# Designing a minibinder for an HxlR family regulator

The target is a bacterial transcriptional regulator of the HxlR family. Its binding site is mostly helical, with a stretch of nonpolar side chains bordered by polar and charged ones.

Target sequence: MACPTRELLDRVGSKWTVMIVLLLADLGERRFGELRRRMPGVSQKMLTQTLRQLQDDGLVSRRVEPSSPPAVHYELTRLGGTLVGPLRALKQWAEDNMTQVKAAGGSA

Starting design, a 66-residue minibinder: SSESVAYIMNLLGPVQPDLEEELRRELREDGVSSEQSRAVIRQFRRIVQEFREFVRNYLKSAEDSS

A model of the two together, with the target as the first chain:
Amino acid sequence: MACPTRELLDRVGSKWTVMIVLLLADLGERRFGELRRRMPGVSQKMLTQTLRQLQDDGLVSRRVEPSSPPAVHYELTRLGGTLVGPLRALKQWAEDNMTQVKAAGGSA
Amino acid sequence: SSESVAYIMNLLGPVQPDLEEELRRELREDGVSSEQSRAVIRQFRRIVQEFREFVRNYLKSAEDSS
């Protein structure tokens, strides 16, 4: 019957981690709003939760710029940077093989 | 098409251990502590696991719609 929504939400969480790491690698330090605008479909709750998990693991750092009003920025730590190469390779694998995946799916 | 799904998943099979080995080598060369290395590896494994499930589910969804 119905799609197992809970399992899909768990998988979406990992998608956001990949997107955050690769966006920060490509763009450098970014504010929360910029990350959200570049991640279509992510909710504020999910982005906050994902950034918090990455921060707790030491992969992303949060910095408050002393401005008026204060600006909150996120960037990869050096440790978080170690994931960039492997994640880019995984993304490249997907791009290289998705023609075969789409053909196997049968729909044009 | 289930043959095509198996083919794609076989191509994906060695990706994780190859990339994980490279990641472990980089962590060692950078002198990363055991605790921090475990955190990075845990996050990488979680990502790869869900990436594999995404590909599998995408392929299944395409089969079901055909």

Every structure and binding effect described here comes from computation, not measurement. Each candidate is made from, and compared with, the working design, meaning the best one so far. Substitutions are always in the binder.

## Glutamate 50 to asparagine

Glu50, in the binder's second helix, rests against target Ser14 and hydrogen-bonds to its backbone. What does asparagine do here?

Result: Predicted affinity is much higher, and this becomes the working design. Asn50 hydrogen-bonds to Ser14 and also touches target Arg11. A shorter, neutral side chain probably suits a spot close to the target's acidic Asp10.

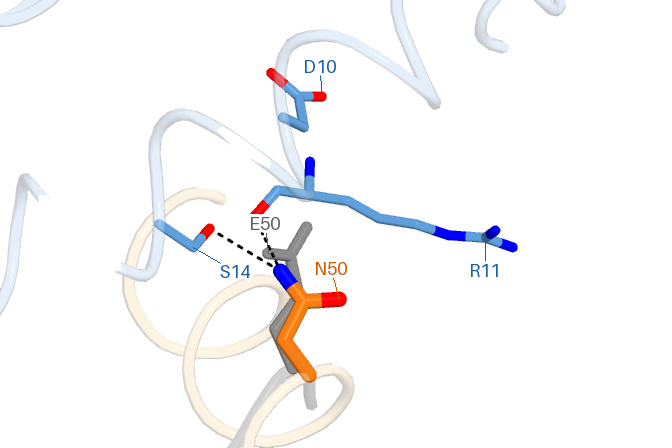
Glutamate 50 to asparagine near target Asp10, Arg11 and Ser14, with the old side chain gray, the new one orange and target residues blue. The close-ups each come from a single predicted structure, whose polar contacts are dashed; some don't hold up in repeat predictions, and the text doesn't count them.

## Leucine 12 to phenylalanine, tyrosine 58 to aspartate, leucine 59 to valine

Leu12, in the first helix, meets target Trp93, while Tyr58 and Leu59, in the second, meet Met98 and Val101. How do these substitutions fare together?

Result: The candidate underperforms badly in silico and is dropped, with no reliable bound arrangement. Aspartate's charge beside nonpolar Met98 is one possible cause.

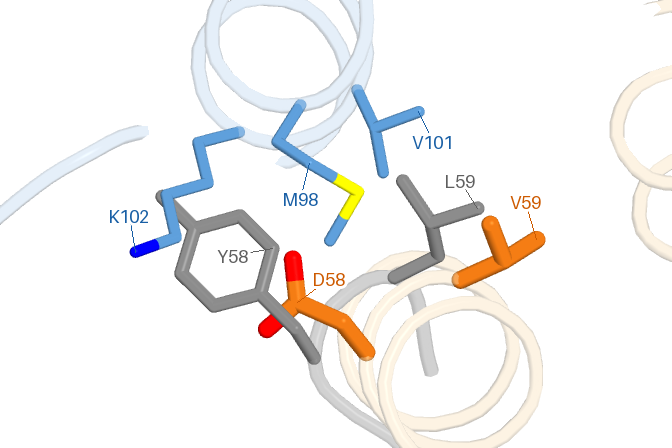
Tyrosine 58 to aspartate and leucine 59 to valine near target Met98, Val101 and Lys102.

## Phenylalanine 54 to leucine

Phe54, in the second helix, leans on target Met98. What follows from exchanging its ring for leucine?

Result: Predicted affinity is lower, so phenylalanine stays. Leu54 touches target Lys15 instead. Binder Ile47 gains contact with Thr17, but binder Arg46 loses its salt bridge to Asp10, suggesting that the smaller residue shifts how the helix sits.

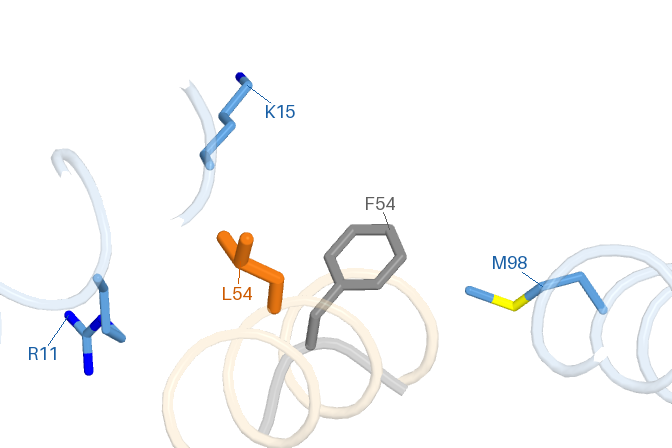
Phenylalanine 54 to leucine near target Arg11, Lys15 and Met98.

## Leucine 19 to phenylalanine, leucine 27 to glutamine, glutamine 43 to leucine

In the first helix, Leu19 nestles against target Pro86, Ala89 and Leu90, and Leu27 against Thr82. Gln43, in the second, grazes Thr17. What happens when all three change?

Result: The set is expected to hurt greatly and is discarded. The model cannot place the binder with confidence. A ring might crowd position 19, or glutamine might weaken the packing at 27.

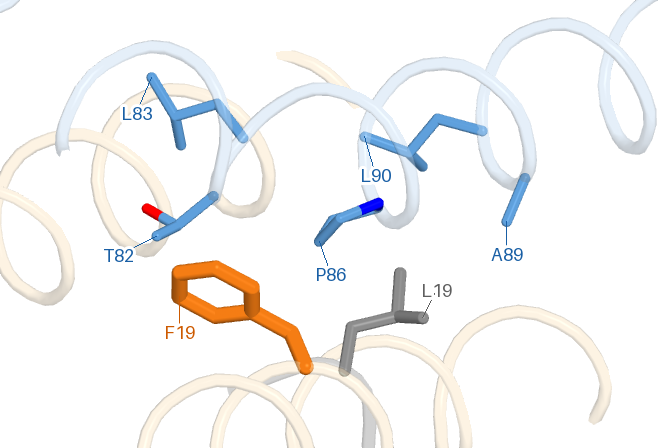
Leucine 19 to phenylalanine near target Pro86, Ala89 and Leu90.

## Glutamate 26 to threonine, arginine 46 to leucine, leucine 59 to histidine

The binder's Glu26 touches target Thr82, Arg46 forms a salt bridge with Asp10, and Leu59 touches Val101. How does the candidate compare?

Result: Predicted affinity is far lower, and the working design stands. No dependable complex emerges. Leucine cannot keep the salt bridge, though any of the substitutions could be responsible.

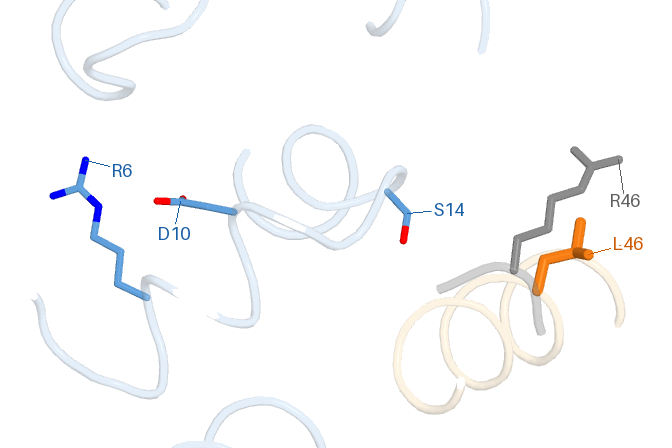
Arginine 46 to leucine near target Arg6, Asp10 and Ser14.

## Leucine 12 to phenylalanine, aspartate 30 to isoleucine, valine 55 to methionine

Binder Leu12 contacts target Trp93, and Val55 contacts Trp93 and Met98. Asp30, ending the first helix, pairs with target Arg78. What do three larger or less polar side chains do?

Result: This candidate outperforms in silico and becomes the working design. Phe12 reaches Leu90 as well as Trp93, Ile30 lies against Arg78 and Thr82, and Met55 keeps valine's partners. Broader nonpolar contact may outweigh the lost salt bridge, but credit belongs to the group. Phe12 alone evidently does not account for the earlier loss.

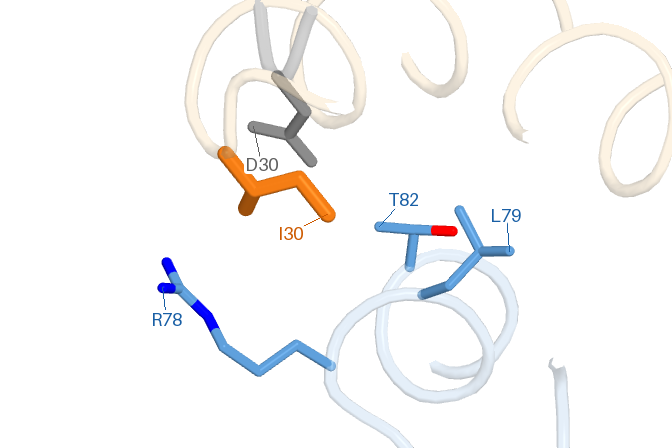
Aspartate 30 to isoleucine near target Arg78, Leu79 and Thr82.

## Leucine 23 to arginine, leucine 27 to tryptophan, isoleucine 47 to leucine

Binder Leu23 sits on target Thr82 and Pro86, Leu27 on Thr82, and Ile47 on Val18 and Leu87. What comes of reshaping these contacts?

Result: Predicted affinity is much lower, so none is kept. The binder's placement becomes uncertain. Added charge and bulk around Thr82 may be hard to accommodate, and the subtler change at 47 cannot be judged separately.

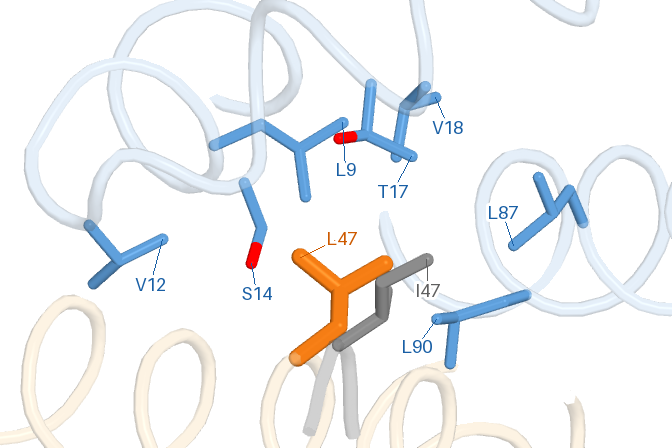
Isoleucine 47 to leucine, overlaid on the working design's pose, near target Thr17, Val18 and Leu87.

## Glutamine 43 to valine, glutamate 53 to arginine

In the second helix, Gln43 only brushes target Thr17, Leu54, Asp57 and Leu59, while Glu53 has no lasting partner. What effect does this pair have?

Result: The pair is expected to help and joins the working design. Val43 settles against target Leu59, and binder Glu22 gains contact with Pro86. Arg53 lies near target Arg11, a normally unfavorable meeting of like charges, so valine's packing is the likelier, though unproven, explanation.

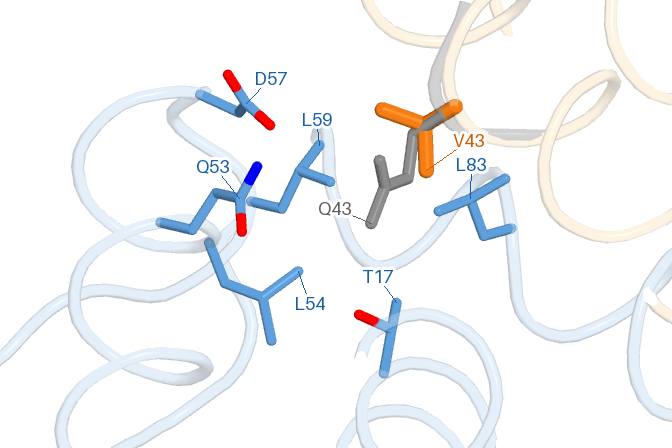
Glutamine 43 to valine near target Thr17, Leu54, Asp57 and Leu59.

## Asparagine 50 to glutamate, phenylalanine 54 to glutamate, leucine 59 to tyrosine

Binder Asn50 touches target Arg11 and hydrogen-bonds to Ser14, Phe54 meets Met98, and Leu59 now lacks a steady contact. How does a more polar second helix fare?

Result: It underperforms in silico and is set aside. Glu50 still bonds to Ser14, Glu54 trades Met98 for Arg11 and Val12, and Tyr59 bonds to the target backbone at Asn97 and Met98. Hydrogen bonds alone seem insufficient, and the loss fits the earlier preferences for Asn50 and Phe54.

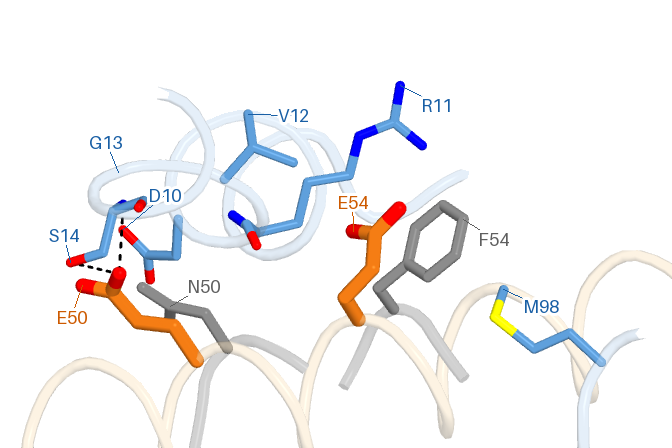
Asparagine 50 to glutamate and phenylalanine 54 to glutamate near target Asp10, Arg11, Ser14 and Met98.

## Isoleucine 30 to leucine, glutamine 36 to methionine, phenylalanine 51 to valine

Binder Ile30 touches target Arg78, Leu79 and Thr82, and Gln36 touches Leu79. Phe51 lies among Leu90, Trp93, Ala94 and Met98. What do these aliphatic replacements do?

Result: They are expected to hurt severely and are not retained. No trustworthy binding mode appears. Valine may leave much of the ring's space empty, although it is not tested alone.

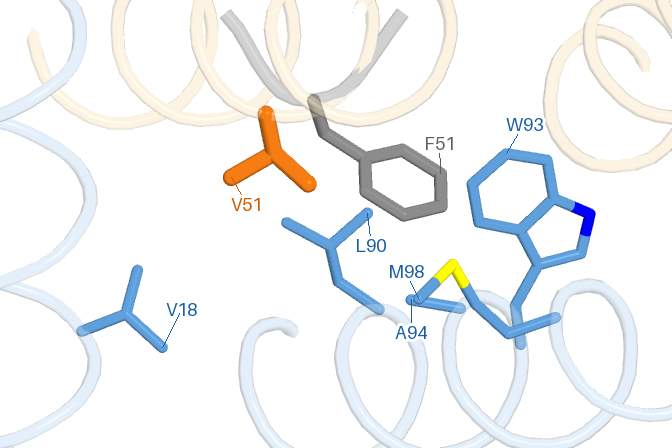
Phenylalanine 51 to valine near target Leu90, Trp93, Ala94 and Met98.

## Leucine 11 to alanine, alanine 39 to threonine, valine 40 to threonine

Leu11, in the first helix, skims target Trp93 and Asn97. In the second, Ala39 has no regular partner and Val40 contacts Leu79 and Leu83. How does this combination compare?

Result: Predicted affinity is higher, making this the working design. Ala11 still skims Trp93, Thr39 reaches Asp57, and Thr40 keeps Leu83. Threonine may suit this partly polar edge, but other contacts disappear, including binder Phe54 with Met98, so the contacts do not clearly explain the gain.

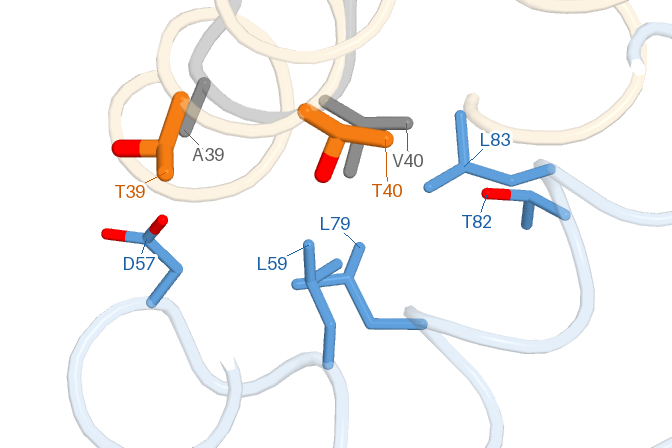
Valine 40 to threonine and alanine 39 to threonine near target Asp57, Leu79 and Leu83.

## Glutamine 36 to glutamate, phenylalanine 51 to tyrosine

Binder Gln36 rests on target Leu79, and Phe51 on Leu90, Trp93 and Ala94. What follows from adding a charge and a hydroxyl?

Result: The candidate underperforms in silico, leaving the working design unchanged. Glu36 hardly reaches Leu79 and Tyr51 loses Trp93, despite small contact gains elsewhere. Both may be too polar for their neighbors.

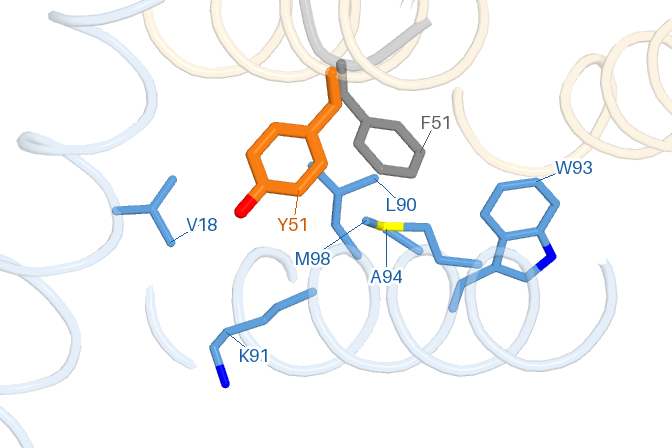
Phenylalanine 51 to tyrosine near target Leu90, Trp93 and Ala94.

## Isoleucine 30 to aspartate, methionine 55 to tyrosine

Binder Ile30 meets target Arg78 and Thr82, while Met55 meets Trp93 and Met98. What happens with aspartate restored and a ring at 55?

Result: Predicted affinity is far lower, and both are rejected. Asp30 makes only faint contact, without its former salt bridge, and binder Glu26 loses Thr82. Tyr55 keeps methionine's partners. Looser packing around position 30 is a plausible cause, though tyrosine's bulk could contribute.

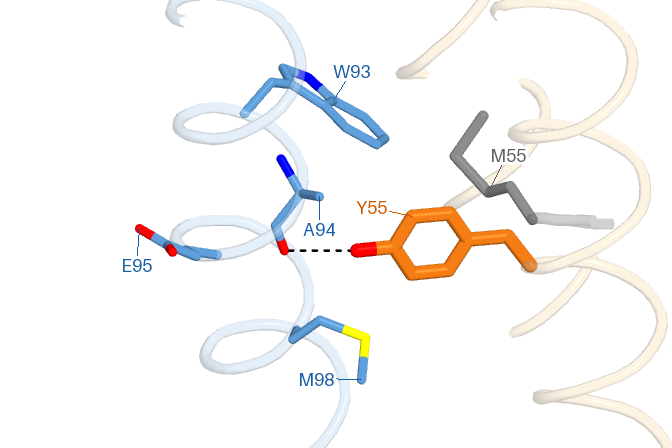
Methionine 55 to tyrosine near target Trp93, Ala94 and Met98.

## Phenylalanine 51 to tryptophan, tyrosine 58 to arginine

Binder Phe51 contacts target Leu90, Trp93 and Ala94, and Tyr58 contacts Met98. How do a larger ring and a positive charge fare?

Result: Together they are expected to hurt, so neither is adopted. Trp51 loses Leu90, Arg58 just grazes Met98 and Val101, and binder Leu59 loses Val101. Tryptophan may fit less snugly, and arginine may cover this nonpolar patch poorly.

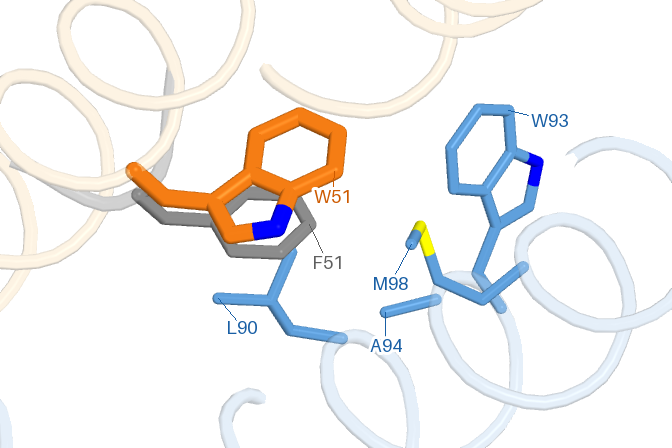
Phenylalanine 51 to tryptophan near target Leu90, Trp93 and Ala94.

## Tyrosine 58 to phenylalanine

Binder Tyr58 lies against target Met98. What does removing its hydroxyl do?

Result: Predicted affinity is about the same, and tyrosine remains. Phe58 touches Met98, Val101 and Ala108 without a clear benefit. The hydroxyl appears dispensable.

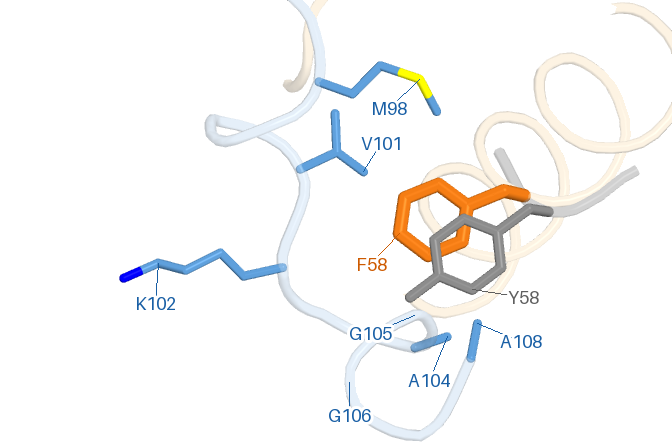
Tyrosine 58 to phenylalanine near target Met98, Val101 and Ala108.

## Alanine 62 to leucine

Ala62, near the end of the second helix, has no persistent target contact. What does a longer side chain do?

Result: The candidate performs comparably in silico, so alanine stays. Leu62 also finds no steady partner, suggesting a position outside the interface.

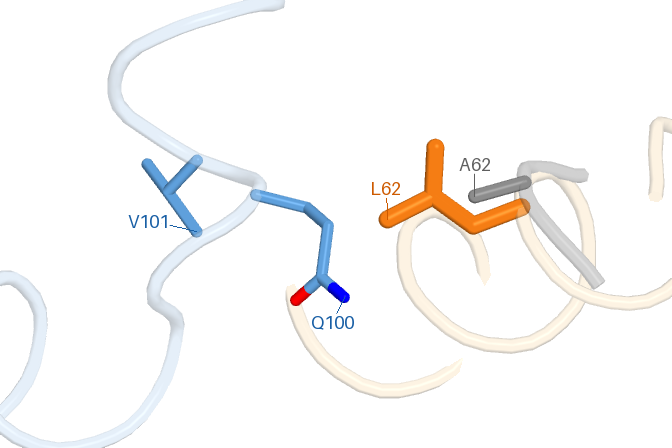
Alanine 62 to leucine near target Gln100 and Val101.

## The final design

The best design overall carries Ala11, Phe12, Ile30, Thr39, Thr40, Val43, Asn50, Arg53 and Met55. Its predicted affinity is far higher than the starting design's, and its interface is modelled with confidence.

Final sequence: SSESVAYIMNAFGPVQPDLEEELRRELREIGVSSEQSRTTIRVFRRIVQNFRRFMRNYLKSAEDSS

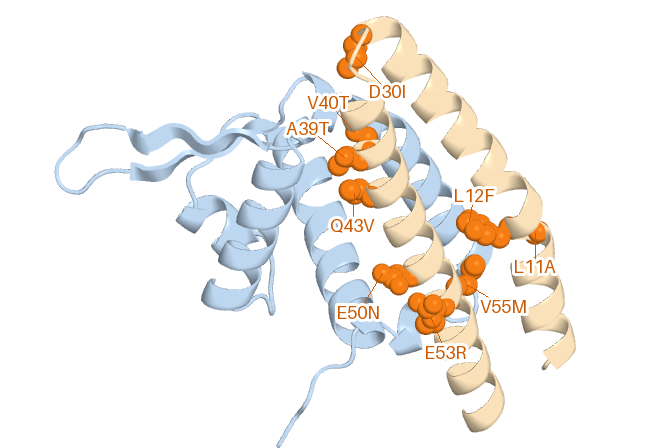
The final complex, with the target pale blue, the binder pale orange and side chains that differ from the start as orange spheres.

## What this target wants from a binder

The predictions favor nonpolar coverage by both binder helices. Phe12, Leu19, Phe51 and Met55 cover the target's surface around Leu90 and Trp93. Leu23, Leu27 and Ile30 surround target Thr82, while Val43, Phe44 and Ile47 meet the patch formed by target Val18, Leu59, Leu83 and Leu87.

At the edges, the predictions favor neutral asparagine at binder position 50 beside target Ser14, the clearest gain from a single substitution. They also prefer phenylalanine to leucine at 54, accept either tyrosine or phenylalanine at 58, and accommodate threonines at 39 and 40.

They argue against glutamate at 50 and, more tentatively because these come from grouped substitutions, against replacing Phe51, disturbing the leucines at 19, 23 and 27, or placing charge at 30 or 58. Extra bulk at 62 brings no predicted benefit.